# Tuning a minibinder against a putative gamma-glutamylcyclotransferase

The target was a putative gamma-glutamylcyclotransferase from Magnetospirillum, possibly just one domain of it. Its site combined exposed strands with neighbouring loops, and the binder was a helical miniprotein of 92 residues.

Target sequence: MNLFFFGTLMDTDVRTIVCGCYLPVRPAILRGWRRPHVAGRHYPMLVARPGGRVDGVVAENVDAESLRRLQIYEGWEYELHPFRLETMQGPLAAHVFVCPPGIAHAEPEWRLDHWRLRHKRVFLPELRRQMTRALTDDGLRSRAAGQKLWPGA

Starting binder: MSAEEEIEEILRIMGDYLTPEEYAEVERKLKEAEDPERRKEAFEELVKVLRSGELKIGAYALYALIQQGIKEGKSYEEILRNLLEMVRILLE

At the start, the binder's loop residue I57 lay against target F83 and R84. From helix 4, Y60 met the target's W33, H81, F83 and V98, while A61 and A64 rested on W33 and L65 reached A48 and P50. Binder helix 5 faced target G32, P50 and R84.

All structures and binding effects here were computed, and none was measured in a lab. Each step mutated the current lead, meaning the best design so far, and was judged against it.

## Helix 4 and the target's W33

Step 1 made A64S, and the design was much more likely to bind, by the model. The alanine had rested against target W33, whereas the serine hydrogen bonded to the backbone of target A48. The binder shifted, and its Y60 traded target H81 and F83 for C99 and a hydrogen bond to the L46 backbone. Adding a hydroxyl with little extra bulk probably helped it settle. This became the current lead.

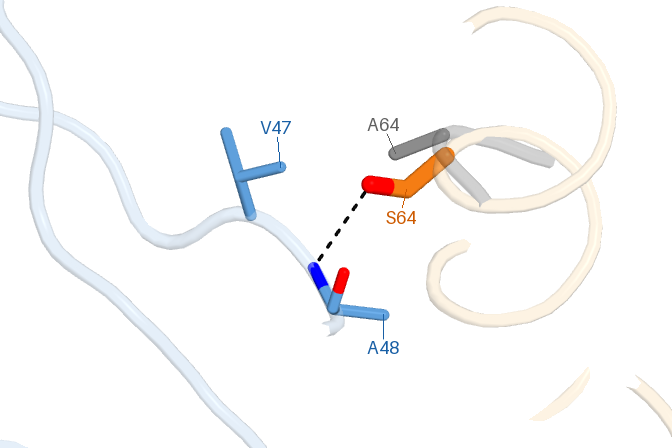
A64S beside target V47 and A48, with the old side chain gray, the new one orange and target residues blue. Dashes in these pictures mark polar contacts in a single prediction; the description keeps to bonds found in a majority of the models.

In step 2, Y60W scored far below the current lead. The tyrosine had nestled among target W33, V98 and C99 while hydrogen bonding to the L46 backbone, but the tryptophan variant could not be placed reliably. Its larger ring may not have fitted, and it lacked the hydroxyl.

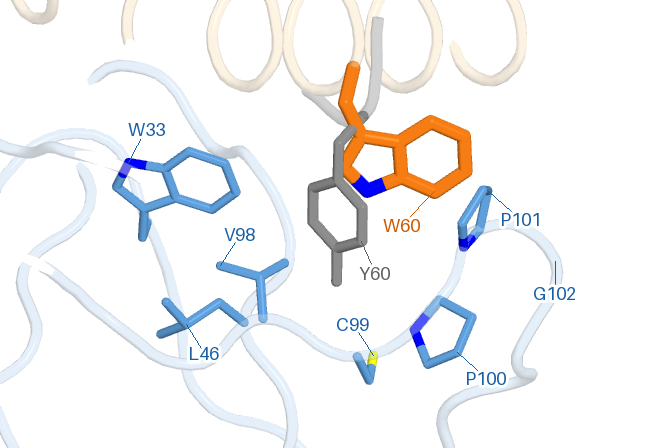
Y60W with target W33, L46, V98 and C99.

## The loop before helix 4 and its surroundings

Step 3 tried I57P, which was expected to be a much weaker binder. The isoleucine had covered target W33, H81 and F83, and with proline no dependable binding mode emerged. A shorter side chain and a stiffer backbone plausibly cost that hydrophobic contact, with nothing in this variant to compensate.

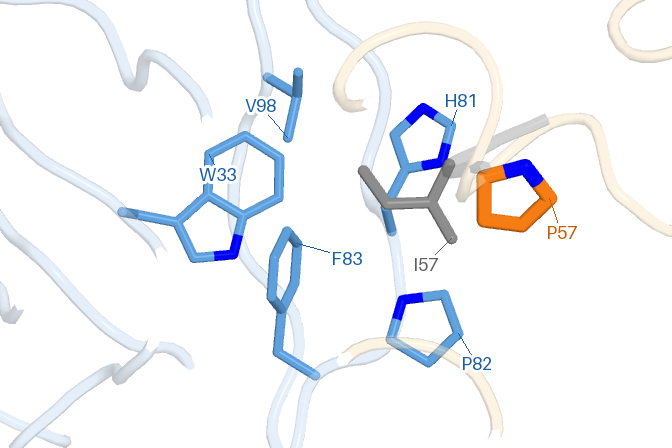
I57P near target W33, H81 and F83.

Pairing K56Q with I57P in step 4 also scored far below the lead. The binder's K56 had only grazed target H81, and the complex was again uncertain. I57P had been enough to do this alone, so the glutamine evidently offered no rescue.

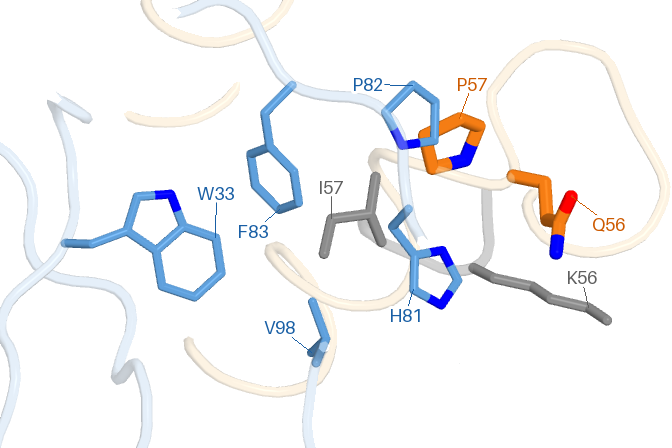
K56Q and I57P near target H81, P82 and F83.

Step 5 combined A24R, I57P and I89D, and the model rated binding far less likely. Binder A24, in helix 2, had no lasting contact with the target, while I89, in helix 5, had touched target G32 and P50. No clear pose formed, but with I57P present this said little about the other mutations.

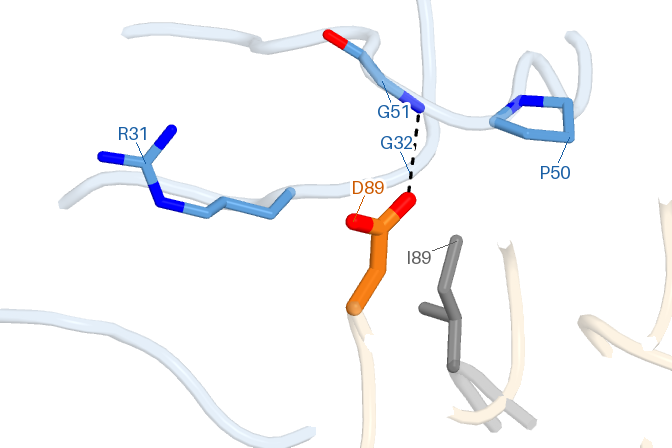
I89D beside target G32, P50 and G51.

L65N with M86L, in step 6, gave a much weaker predicted binder. Both original residues had leaned on target A48 and P50, with M86 also reaching G32 and W33, and the variant had no trustworthy placement. A polar asparagine might suit this greasy patch poorly, or a branched leucine might lack methionine's reach. The step could not separate the two.

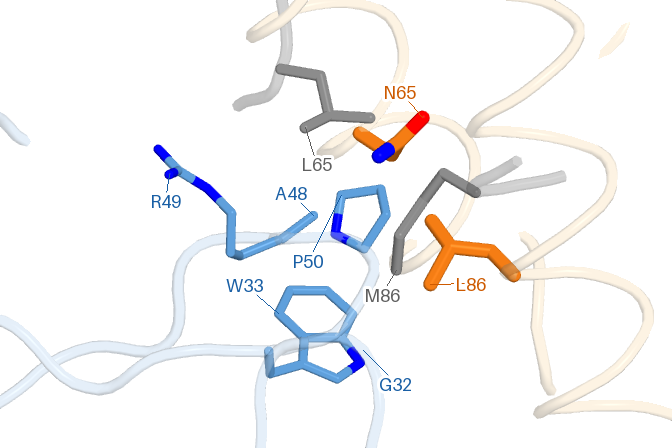
L65N and M86L around target W33, A48 and P50.

For step 7, R51E and K56N together scored far below the lead. Binder position 51, in helix 3, touched target P101 with either side chain, and N56 gave up a marginal contact with target H81. Binder I57 also lost H81, and Y60 lost C99. These modest changes did not readily explain so large a drop.

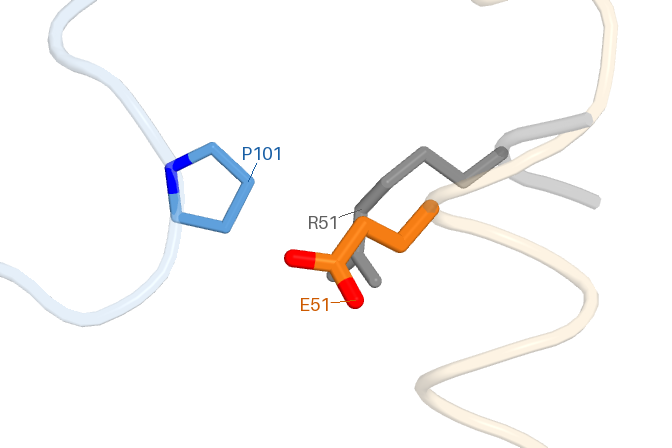
R51E next to target P101.

Step 8 introduced K56H and I57D and came out much less likely to bind, by the model. Its position on the target was unresolved. Putting a carboxylate where isoleucine had met target W33, H81 and F83 was the likelier problem, though the histidine was not tested separately.

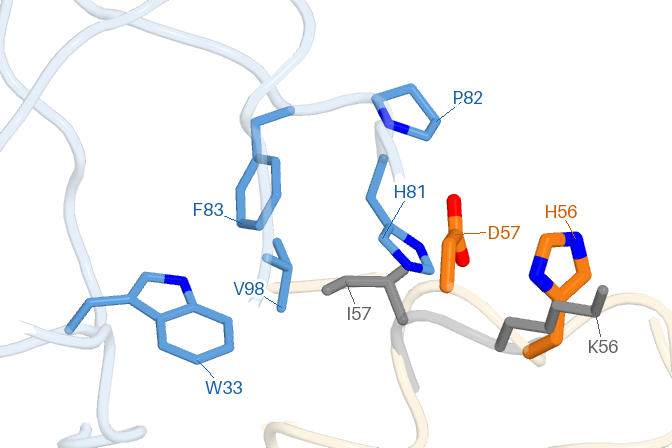
K56H and I57D facing target W33, H81 and F83.

In step 9, I57P with G58D was expected to be a stronger binder. The proline kept only target F83, but the aspartate formed a salt bridge with target R84, where glycine had made no steady contact. The pose shifted: binder K56 met target P82, and Y60 returned to H81 and F83 while leaving L46 and C99. Binder S64 lost its hydrogen bond to A48.

Because step 3 had tested I57P alone on the same lead, the turnaround could be credited to G58D, presumably through the charge pair. Both mutations were carried forward.

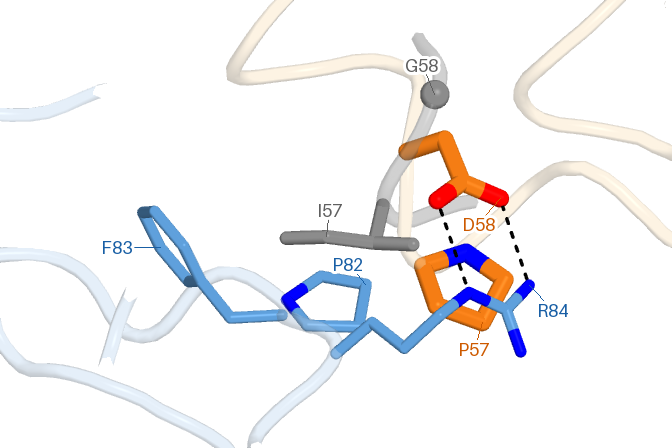
I57P and G58D along target P82, F83 and R84.

## Helices 4 and 5 and the rim of the site

Step 10, with E54D, A61E and Q68R, scored far below the new lead. Binder A61 had sat against target W33, Q68 had hydrogen bonded to the A48 backbone, and E54 had skimmed R84. The variant docked differently, leaving D54 without a partner. Its E61 engaged target T12, R15 and Y22, while R68 paired with target E60 but lay near the like-charged R26. Large charged side chains probably did not suit the original site, and salt bridges elsewhere did not make up for it.

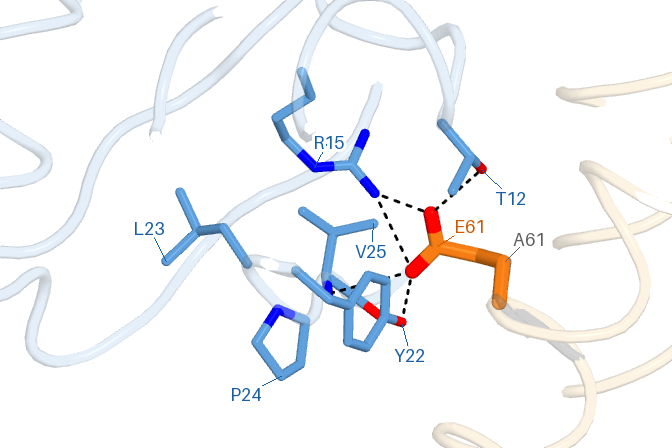
A61E with target T12, R15 and Y22.

E85I, M86G and I89M made step 11 much less likely to bind, by the model. All three original helix 5 residues had touched target P50, with M86 also on G32 and I89 on R31. No convincing complex remained. Glycine was a natural suspect, since it removes the side chain and tends to destabilize helices, but it was not isolated.

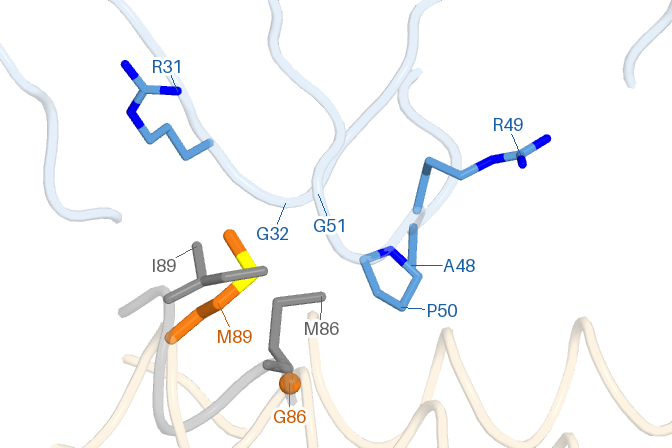
M86G and I89M by target R31, G32 and P50.

Step 12 trimmed two side chains with A61G and L90A, and predicted binding was far weaker. Binder A61 had pressed against target W33, whereas L90 had only brushed R31 and R84. The model could not settle on a pose, perhaps because the methyl group at 61 was missing or the helices were less stable.

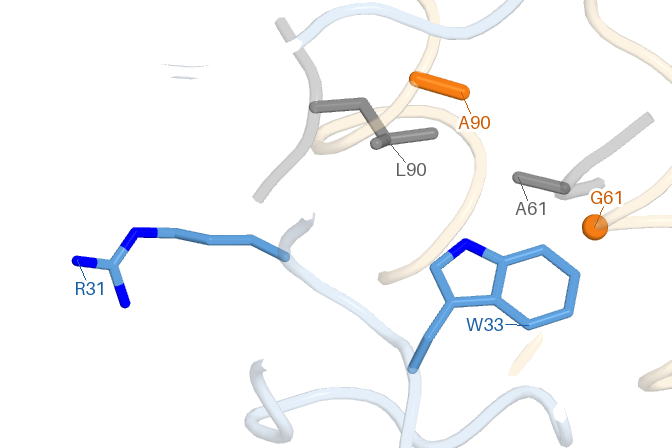
A61G and L90A with target W33 and R31.

On its own in step 13, E54S scored below the lead. The glutamate had sat at the fringe of target R84, and the serine made no consistent contact. Binder K56 lost target P82 and Q68 lost its hydrogen bond to A48, although P57 picked up P82, N82 met P50 and M86 met A48. The long acidic side chain may have supplied a loose attraction to the arginine.

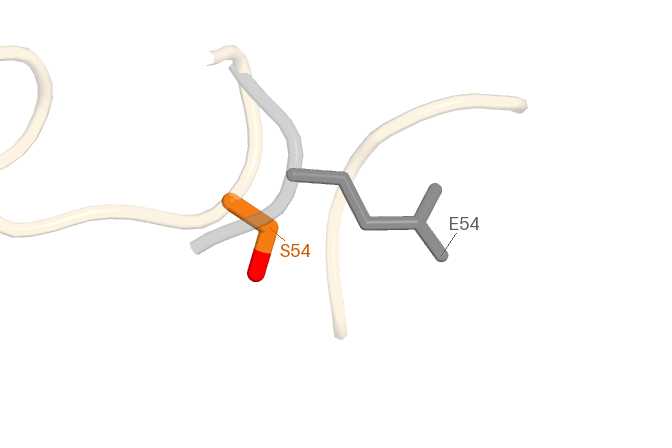
E54S, with no target residue close enough to be drawn.

## Facing the target's F83 strand and P50 loop

Step 14 joined P57Q to N82E and was expected to bind much more weakly. The glutamine touched target P82 instead of F83, while binder position 82 stayed at the very edge of P50. The K56 contact with target P82 and the Q68 hydrogen bond to A48 disappeared. Losing a nonpolar partner for F83 was a plausible cause, though the added charge could have contributed.

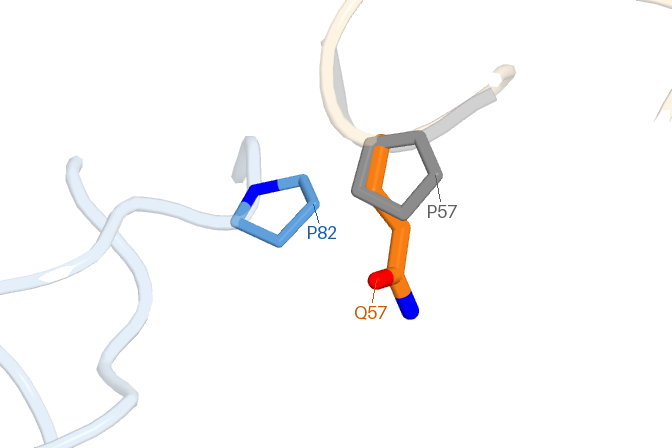
P57Q beside target P82.

With K74Q and I89D, step 15 was more likely to bind, by the model. Binder position 74, in a loop, stayed clear of the target. At 89, the isoleucine's contacts with target R31 and P50 gave way to a hydrogen bond from aspartate to the G51 backbone. An exposed backbone NH makes a good partner for a carboxylate, so this seemed the likelier source of the gain, although both mutations entered the lead together. I57P without D58 had probably masked any benefit in step 5.

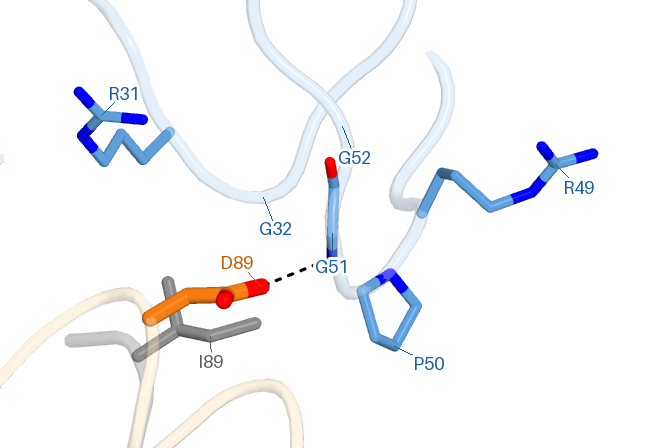
I89D at the target loop containing R49, P50 and G51.

Step 16 brought P57Q, Q68Y and M86I, and scored far below the lead. In that lead, binder P57 lay along target F83 and R84, with a main-chain hydrogen bond to R84. Q68 bonded to the target's A48 backbone, and M86 covered G32, A48 and P50. With all of these altered, no reliable pose emerged, and no single mutation could be blamed.

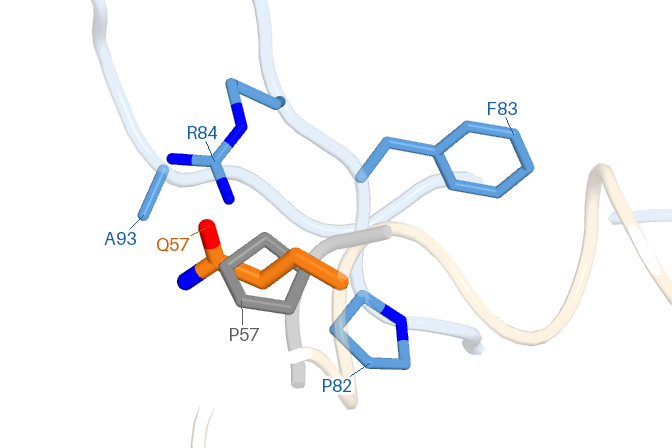
P57Q near target P82, F83 and R84.

The step 17 combination of E54P, L65N and D89E was predicted to be a far weaker binder, and its placement was uncertain. E54P removed the acid near target R84, L65N put an amide against A48 and P50, and D89E lengthened the side chain that had bonded to G51. Any could have mattered, though this was the second poor result involving L65N.

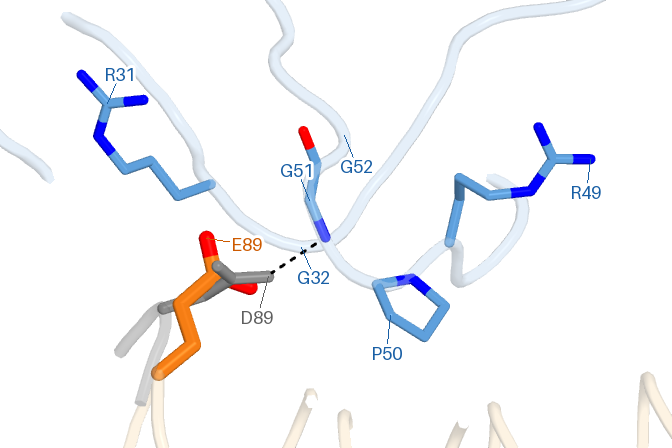
D89E near target P50, G51 and G52.

In step 18, P57V, L62F and E85A scored above the lead and were kept. The valine retained target F83 and R84, including the main-chain hydrogen bond, and added P82. Its branched, nonpolar side chain is well suited to lying along a strand. Binder A85 still touched target P50, and position 62 remained away from the target. Binder L90 gained contact with target R31, while K56 lost P82. Valine offered the clearest explanation, but its share was not isolated.

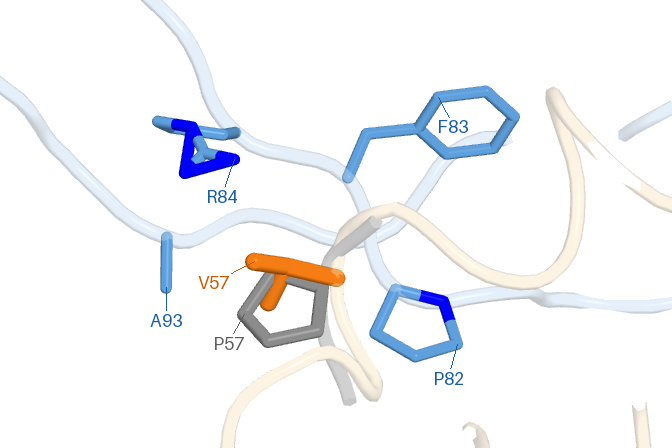
P57V against target P82, F83 and R84.

## The binder as a whole

The step 18 design was the best overall. It scored far above the starting binder, with a confidently predicted interface, and differed by I57V, G58D, L62F, A64S, K74Q, E85A and I89D.

Final binder: MSAEEEIEEILRIMGDYLTPEEYAEVERKLKEAEDPERRKEAFEELVKVLRSGELKVDAYAFYSLIQQGIKEGQSYEEILRNLLAMVRDLLE

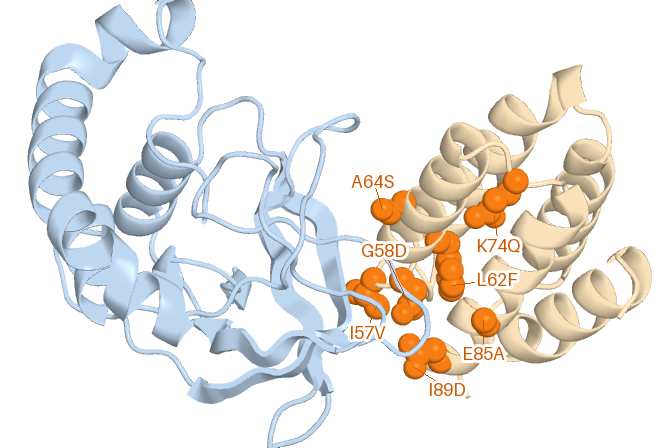
The whole final complex, with the target pale blue, the binder pale orange and side chains that differ from the start as orange spheres.

## What the target wanted from a binder

Along the target's P82 to R84 strand, the predictions favored a nonpolar residue at binder position 57 and an aspartate at 58 to pair with R84. Valine featured in the best design, proline was tolerated only alongside D58, and variants with glutamine or aspartate at 57 fared poorly. The nearby E54 was better kept than changed to serine.

Around target W33, they favored tyrosine over tryptophan at binder position 60, with small residues at 61 and 64. Serine beat alanine at 64, although it ended up resting on W33 without its early hydrogen bond.

At the target's A48 to G51 loop, the favored arrangement was nonpolar contact from binder L65, A85 and M86, with Q68 and D89 hydrogen bonding to the exposed backbone and L90 against neighbouring R31. The changes to be wary of were glycine at 61 or 86, large charged residues at 61 or 68, and asparagine at 65. Each appeared only alongside other mutations, so those warnings were less certain than the ones from single changes.